# Nanobody variants against the toxin RelE

The target is the addiction module toxin RelE: MIEYSDNFLKEAKKLSKKYKLLKTDLKQAVNEILDNQDLGVYLGCDLYKKRVKNSSIPTGKSGGFRIIIYKQVEEKIILISIYSKNDKESLTDEELSELVNLHFNK

The starting nanobody, numbered sequentially along its chain: ELQLVESGGGLVQAGGSLTVSCAASGFTVRFSSMHWSRQAPGKERELVATIRLNGRITYADTVKGRFTISRDNAKNTLYLQMNSLKPEDTAMYYCARDEIRRPGKLYWGQGTQVTVSG

The two are predicted to dock like this:
């Protein structure tokens, strides 16, 4: 089962205004997570970073998406953040921790 | 710049209670994956209690129901409340922080000694 944080949903809504194929790219990424358990790169502290193709930009141009995933011990998968590499290079460790905390300790 | 300082250890009678503290500087306890471990003489260090990024708490079976991990975000401090202490709980107690992006690397404090007599 996949859950979406409020932060992820807000970021996805903002990105969908700029990138018209975002919903298709997210569907592909979610299928990869569910079907292949492909969470991307482990960051430590139950966090993962998954690279997602941005179909709304020309082939070979930088600007792919990154999805930050928090996986609980009991197989609950939570999408915490999505961003374009055009907008930021990466999240800091404190930003990652804060996004998880905001989801669980509202 | 990161620092962990344990305190509050001491001598206590079997069946008694004690709280140990871990004051942190250079990072925010609220947003950290942290744990308490202990090492008794002649034994390997063992994990006692963990609080994860999502706030989930787990305990070793040997302390479950007797020990409580908590934090005070205003004081940036992690606690371990230990009740119903047994001589087998005698150990040096350490707090630690798991680091993101360097899995397996931990910051450790110097430890605080807890001795349970009787």
């Amino acid at each position: 089962m996949i859950e979406y944080s409020d932060n992820f949903l807000k970021e996805a809504k903002k990105l969908s205004k700029k990138y018209k194929l975002l919903k298709t790219d997210l569907k592909q990424a979610v299928n990869e997570i569910l079907d292949n358990q492909d969470l991307g790169v482990y960051l430590g502290c139950d966090l993962y970073k998954k690279r997602v193709k941005n179909s709304s930009i020309p082939t070979g141009k930088s600007g792919g998406f990154r999805i930050i995933i928090y996986k609980q011990v009991e197989e609950k998968i939570i999408l915490i953040s999505i961003y374009s590499k055009n907008d930021k290079e990466s999240l800091t460790d404190e930003e990652l921790s804060e996004l998880v905390n905001l989801h669980f300790n509202k | 710049e990161l620092q962990l300082v344990e305190s509050g250890g001491g001598l206590v009678q079997a069946g008694g209670s004690l709280t140990v503290s871990c004051a942190a500087s250079g990072f925010t306890v609220r947003f950290s994956s942290m744990h308490w471990s202990r090492q008794a003489p002649g034994k390997e260090r063992e994990l006692v209690a963990t609080i994860r990024l999502n706030g989930r708490i787990t305990y070793a079976d040997t302390v479950k129901g007797r020990f409580t991990i908590s934090r005070d975000n205003a004081k940036n401090t992690l606690y371990l409340q230990m009740n119903s202490l047994k001589p087998e709980d005698t150990a040096m107690y350490y707090c630690a922080r798991d680091e993101i992006r360097r899995p397996g690397k931990l910051y450790w404090g110097q430890g605080t000694q807890v001795t349970v007599s009787g």

Every structure and effect described here comes from computational prediction, with nothing measured in a laboratory.

## CDR1 and the neighbouring salt bridge

Round 1 puts arginine in place of Phe31 in the binder's CDR1. The phenylalanine lies against the target's helical residues Ser97, Glu98 and Asn101, and its backbone hydrogen-bonds to Ser97. The swap is predicted to be harmless but brings no gain, so the starting design remains the parent sequence. Arg31 touches only Glu98, which suggests that the interface depends little on an aromatic ring here.

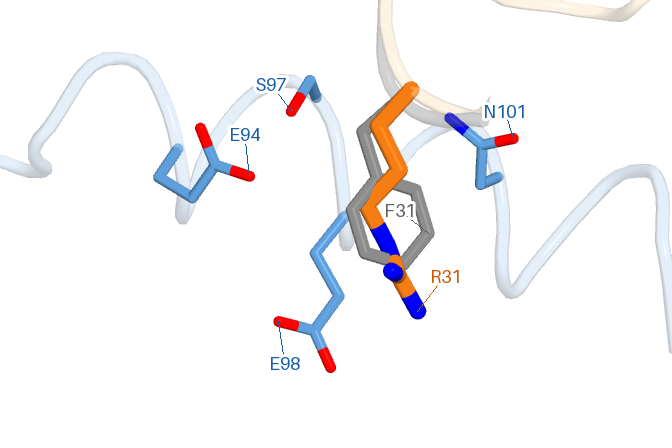
Arginine (orange) in place of Phe31 (gray), with target residues Glu94, Ser97, Glu98 and Asn101 in blue. In every panel, a dashed line is a polar contact in that particular model; the description keeps to bonds found in a majority of the models.

Round 2 combines threonine in place of Arg30 with lysine in place of Arg52. Arg30 only grazes the target's Asn101 and Asn105, while Arg52, in CDR2, forms a salt bridge with the target's Asp46. Predicted affinity is about unchanged, and neither swap is kept. Thr30 still brushes Asn101 and Lys52 preserves the salt bridge, although the binder's Ile100 loses contact with the target's Leu43. Either positive side chain appears able to pair with Asp46.

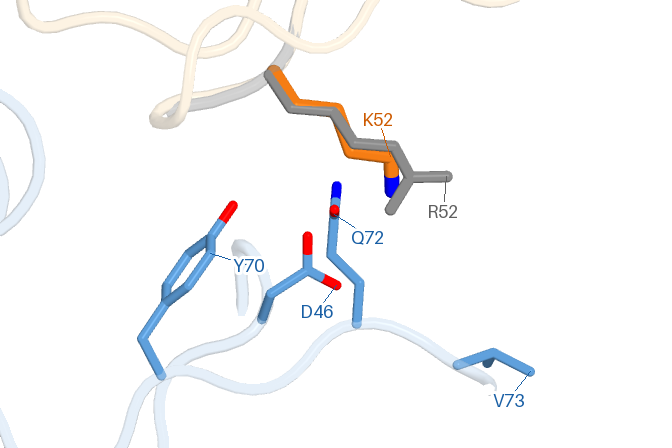
Lysine in place of Arg52, with target residues Asp46, Tyr70, Gln72 and Val73.

## The CDR2 tip

Round 3 tests serine in place of Leu53, which nestles among the target's Cys45, Leu47, Tyr70 and Val100. The swap is predicted to diminish binding and is dropped. The variant has no reliably modelled position on the target, but a small polar side chain would probably leave this hydrophobic patch poorly covered.

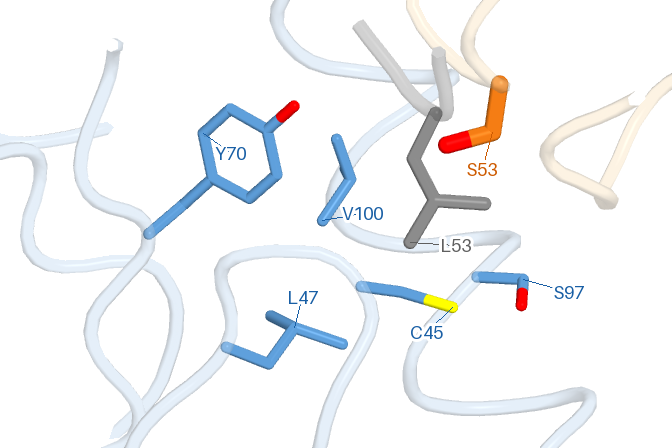
Serine in place of Leu53, laid onto the parent's pose, with target residues Cys45, Leu47, Tyr70 and Val100.

In round 4, phenylalanine in place of Leu53 offers the same patch a larger nonpolar group. Predicted affinity decreases, and leucine stays. The bound arrangement is again uncertain. Hydrophobicity alone seems insufficient, perhaps because a rigid ring cannot settle into the space that leucine fills.

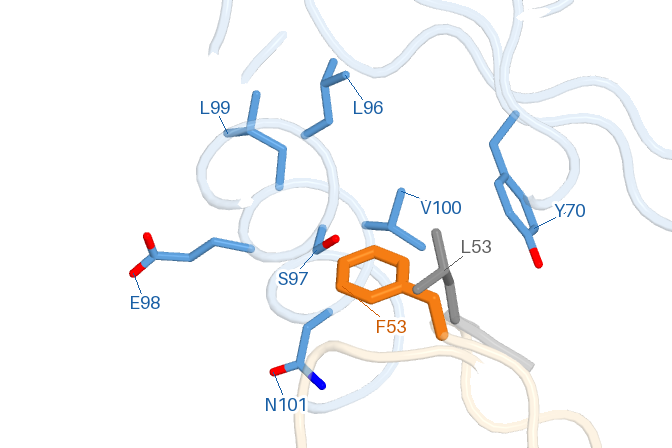
Phenylalanine in place of Leu53, laid onto the parent's pose, with target residues including Tyr70, Leu96, Ser97 and Val100.

Round 5 introduces threonine in place of Asn54. The asparagine rests against the target's Tyr70 and Phe104, and its backbone hydrogen-bonds to Tyr70. This swap is predicted to be harmful and is not retained. No dependable complex emerges, though threonine's branch next to the backbone may fit badly in this part of the loop.

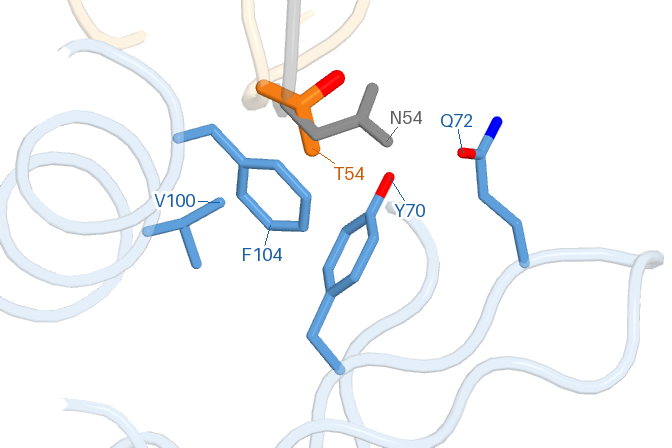
Threonine in place of Asn54, with target residues Tyr70, Gln72, Val100 and Phe104.

## The hydrophobic surface under CDR3 and CDR2

Round 6 alters CDR3, with phenylalanine in place of Ile100 and glycine in place of Arg101. Ile100 contacts the target's Leu43, Cys45, Leu47, Asp93 and Leu96. Arg101 pairs backbone to backbone with the target's Leu43, hydrogen-bonds to the backbone of Leu91 and forms a salt bridge with Asp93. Together the swaps are predicted to diminish binding, and both are discarded. The variant cannot be placed with confidence. The ring may crowd the surface, or glycine may cost contacts and loosen the loop, but the two effects cannot be separated.

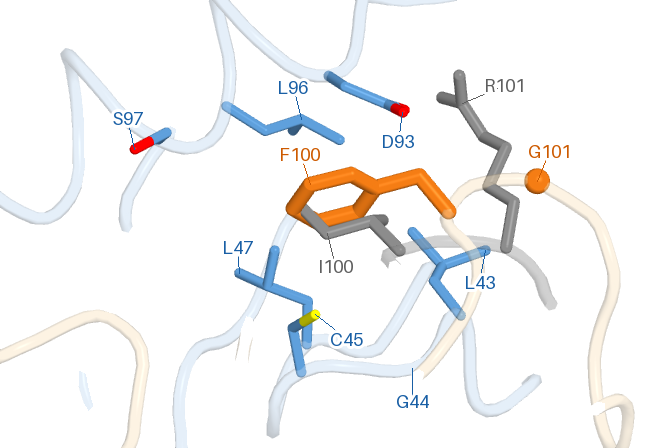
Phenylalanine in place of Ile100 and glycine in place of Arg101, with target residues including Leu43, Cys45, Leu47, Asp93 and Leu96.

Round 7 puts valine in place of Leu53, the CDR2 residue that covers the target's Cys45, Leu47, Tyr70 and Val100. Predicted affinity decreases, leaving the parent sequence unchanged. Valine's contacts cannot be established, but it may be too short to span the patch. Alongside serine and phenylalanine, it suggests that leucine's particular size and shape matter.

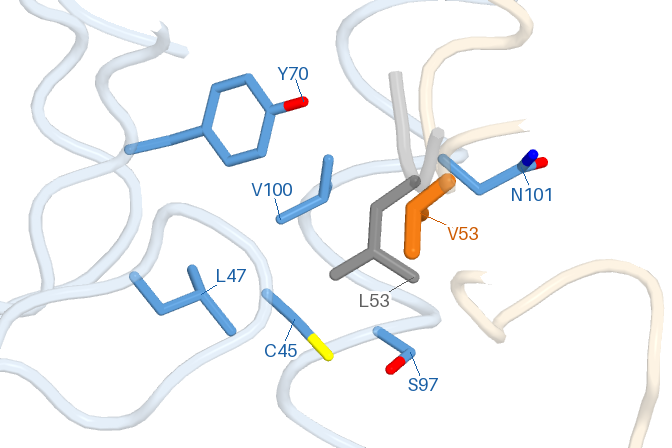
Valine in place of Leu53, with target residues including Cys45, Leu47, Tyr70 and Val100.

## The Tyr70 strand and adjacent helix of the target

Round 8 tests aspartate in place of Asn54, which sits against the target's Tyr70 and Phe104. The swap is predicted to boost binding and enters the parent sequence. Asp54 keeps the earlier contacts and adds hydrogen bonds to the target's Tyr70 and Gln72. Nearby, the binder's Leu53 reaches the target's Ser97, and the binder's Arg56 gains a salt bridge with the target's Asp46. Aspartate has nearly the shape of asparagine, so the likely advantage is a carboxylate that accepts hydrogen bonds through both oxygens.

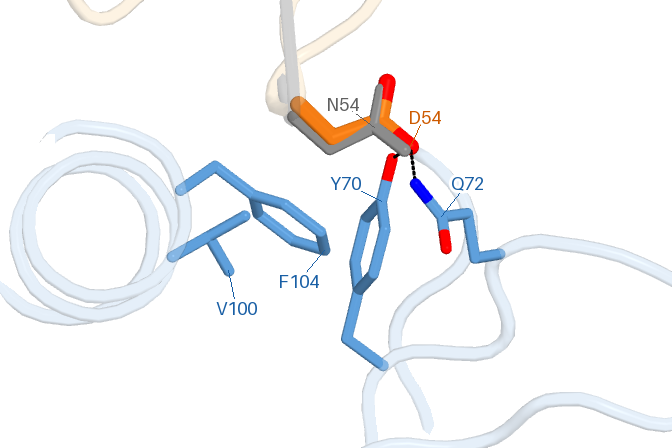
Aspartate in place of Asn54, with target residues Tyr70, Gln72, Val100 and Phe104.

Round 9 pairs leucine in place of Phe31 with glutamine in place of Arg56. Phe31 lies along the target's Ser97, Glu98 and Asn101, while Arg56 bridges to the target's Asp46 and touches Gln72. Predicted affinity increases, and both swaps are carried forward. Leu31 retains contact with Glu98 and Asn101 but lets go of Ser97. Gln56 stays against Gln72 and trades the salt bridge for hydrogen bonds to the target's Glu74 and the backbone of Val73.

The binder's Ser33 and Arg52 also settle against the target's Cys45 and Val73, respectively, while its Ile100 parts from the target's Leu43. The new hydrogen bonds are a plausible source of the gain, but neither swap is tested alone.

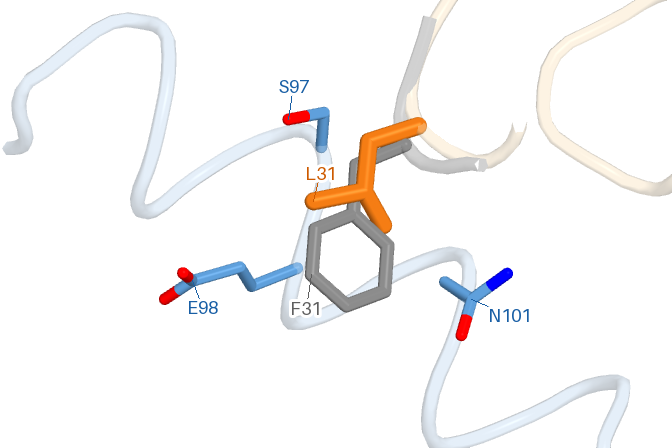
Leucine in place of Phe31, with target residues Ser97, Glu98 and Asn101.

Round 10 introduces tyrosine in place of Leu53, which now touches the target's Cys45, Tyr70 and Val100. The swap is predicted to be very harmful and is rejected. No trustworthy bound structure results. As with phenylalanine, the ring is probably too bulky, and burying its hydroxyl could add a further cost.

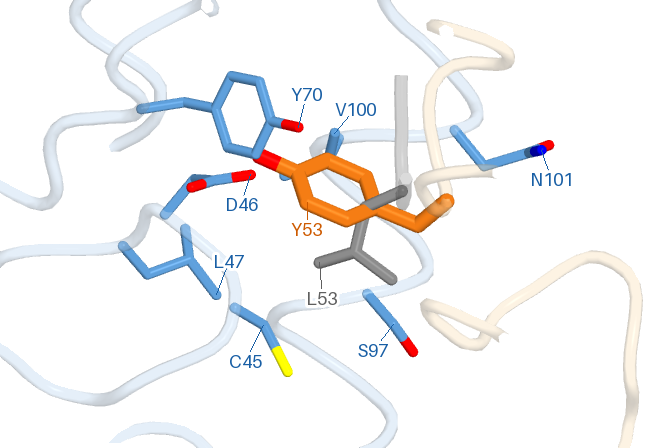
Tyrosine in place of Leu53, laid onto the parent's pose, with target residues including Cys45, Leu47, Tyr70 and Val100.

## CDR3 and the target's Leu43 strand

Round 11 puts proline in place of Leu106, a CDR3 residue with no consistent contact with the target. The swap is predicted to be helpful and joins the parent sequence. Pro106 makes no lasting contact either, and the binder's Leu31 loses touch with the target's Glu98. The contacts do not explain the gain, although proline might restrain the loop in a suitable shape.

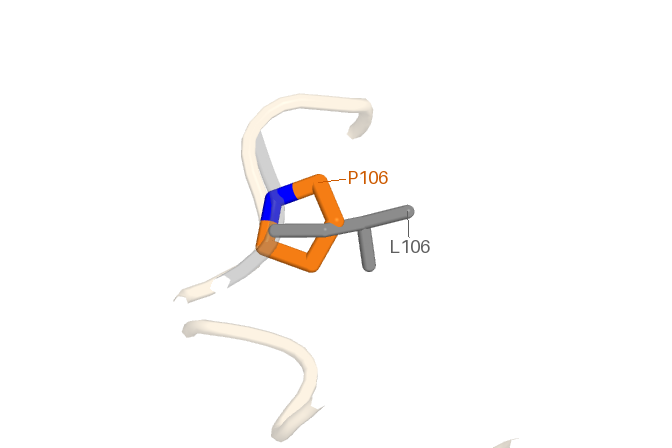
Proline in place of Leu106, with no target residue near enough to be drawn.

Round 12 tests threonine in place of Arg102, which only skims the target's Leu43. Predicted affinity decreases, so arginine is retained. Thr102 has no persistent partner on the target. So small a change in contacts hardly accounts for the result, and an effect on loop shape or overall charge is possible.

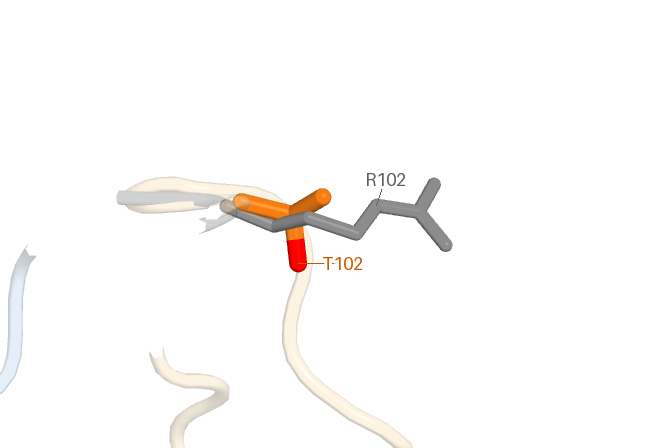
Threonine in place of Arg102, with no target residue close enough to appear.

Round 13 introduces tryptophan in place of Arg101, which hydrogen-bonds to the target backbone at Leu43 and Leu91 and forms a salt bridge with Asp93. This swap is predicted to boost binding, and the variant becomes the parent sequence. Trp101 preserves the hydrogen bonds and lies against the target's Leu43, Lys49, Ser90 and Leu96. Asp93 finds other partners in the binder, forming a salt bridge with Arg97 and a hydrogen bond with the backbone of Ile100. The binder's Pro103 also gains contact with Leu43. The indole probably suits this site because it supplies a broad nonpolar face while still being able to donate a hydrogen bond.

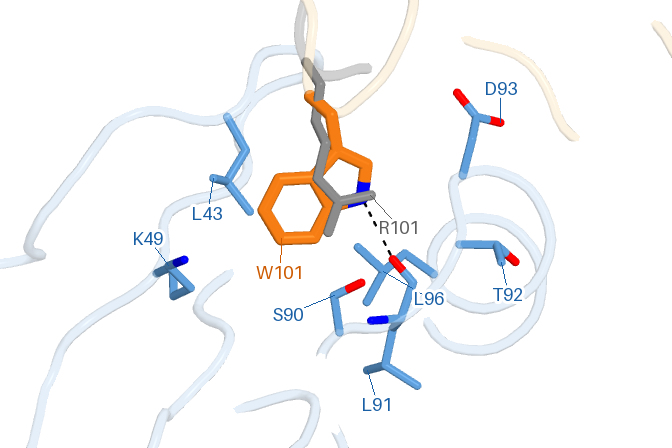
Tryptophan in place of Arg101, with target residues including Leu43, Lys49, Ser90, Leu91, Asp93 and Leu96.

Round 14 puts serine in place of Pro103, whose ring rests on the target's Tyr42 and Leu43. The swap is predicted to be harmful, and proline stays. Ser103 makes no sustained contact, and the backbone of the binder's Ile100 loses its hydrogen bond to the target's Asp93. Proline therefore seems both to cover the strand and to hold CDR3 in position.

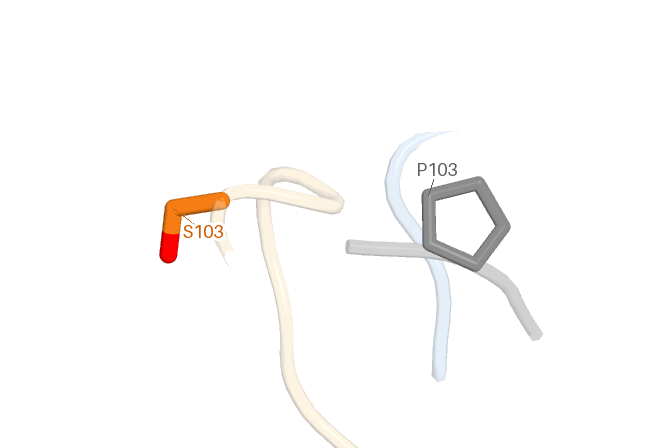
Serine in place of Pro103, with the parent binder laid onto the new pose and no target residue near enough to be drawn.

Round 15 combines isoleucine in place of Arg102 with valine in place of Pro103. The arginine lightly touches the target's Leu43, and the proline covers Tyr42 and Leu43. Predicted affinity decreases sharply, and the pair is dropped. How this variant would sit on the target is unclear. Adjacent β-branched residues may distort the loop, which would fit the losses from single swaps at both positions, but each swap's share is unknown.

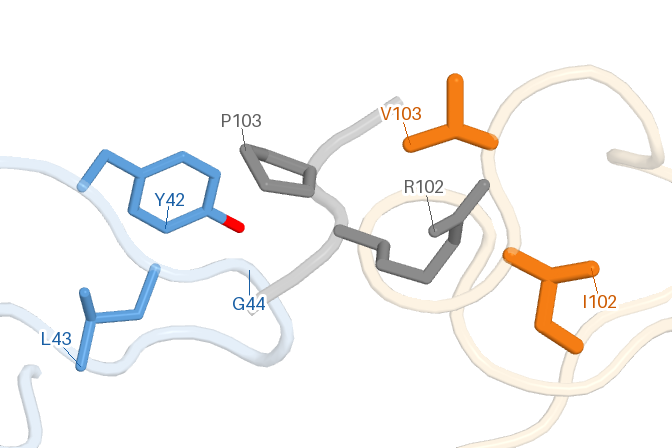
Isoleucine in place of Arg102 and valine in place of Pro103, laid onto the parent's pose, with target residues Tyr42, Leu43 and Gly44.

## Polar contacts of CDR2 and CDR3

Round 16 tests isoleucine in place of Asp54, which hydrogen-bonds to the target's Tyr70 and Gln72 and leans on Tyr70 and Phe104. The swap is predicted to diminish binding and is set aside. Ile54 touches the same residues but forms no hydrogen bonds. The binder's Arg30 and Gln56 also lose their hydrogen bonds to the target's Asn101 and Val73 backbone, respectively. Nonpolar contact apparently cannot replace the polar network, and β-branching may contribute, as with threonine.

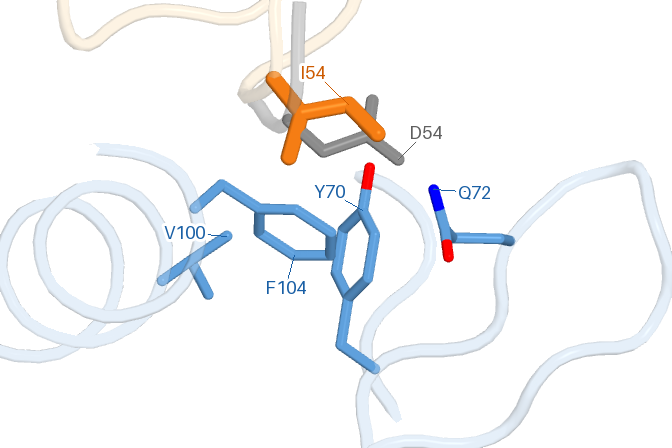
Isoleucine in place of Asp54, with target residues Tyr70, Gln72, Val100 and Phe104.

Round 17 puts glycine in place of Arg97, which forms a salt bridge from the base of CDR3 to the target's Asp93. A large decrease in predicted affinity follows, and arginine is kept. The complex is too uncertain to show new contacts. Losing the charge pair is a likely cause, though glycine may also destabilize the base of the loop.

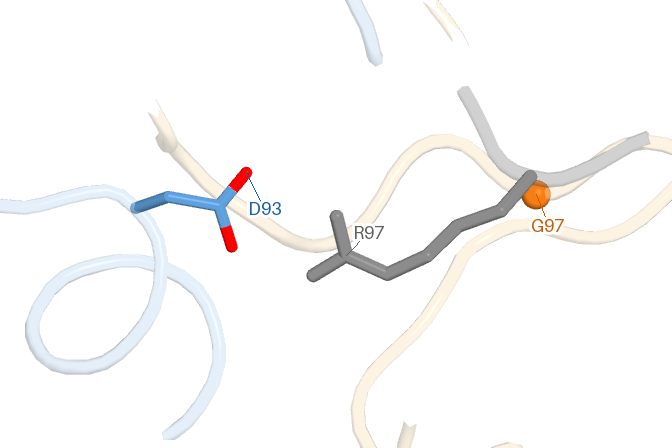
Glycine in place of Arg97, laid onto the parent's pose, with target residue Asp93.

## The whole interface

The best design is the variant from round 13, which is predicted to bind far better than the start. It differs from the start in carrying Leu31, Asp54, Gln56, Trp101 and Pro106, and its interface is modelled with confidence.

Its sequence: ELQLVESGGGLVQAGGSLTVSCAASGFTVRLSSMHWSRQAPGKERELVATIRLDGQITYADTVKGRFTISRDNAKNTLYLQMNSLKPEDTAMYYCARDEIWRPGKPYWGQGTQVTVSG

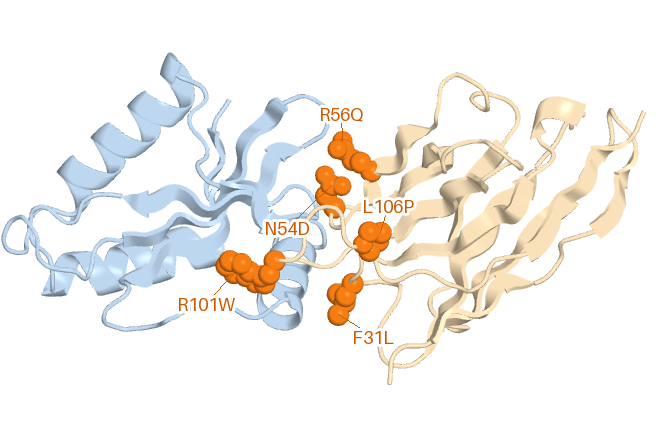
The whole complex, with the target in pale blue, the binder in pale orange and the side chains that differ from the start as orange spheres.

The predictions favor a binder that covers RelE's nonpolar surface with closely fitted side chains. In CDR2, this means leucine at position 53 against the target's Cys45, Tyr70 and Val100. In CDR3, it means tryptophan at 101 against the target's Leu43, Lys49, Ser90 and Leu96, and proline at 103 on Tyr42 and Leu43. The binder's Ile100 covers the target's Cys45, Leu47 and Leu96, though it is never varied alone.

Around that core, the favored polar groups are aspartate at 54 for the target's Tyr70 and Gln72, and arginine at 97 for its Asp93. Arginine or lysine at 52 can pair with the target's Asp46. Leu31 and Gln56 of the binder are supported only as a pair, while Arg102 and Pro106 are preferred despite little direct contact. The predictions argue against smaller or aromatic residues at 53, β-branched residues at 54 and 102, the loss of proline at 103, and glycine at 97.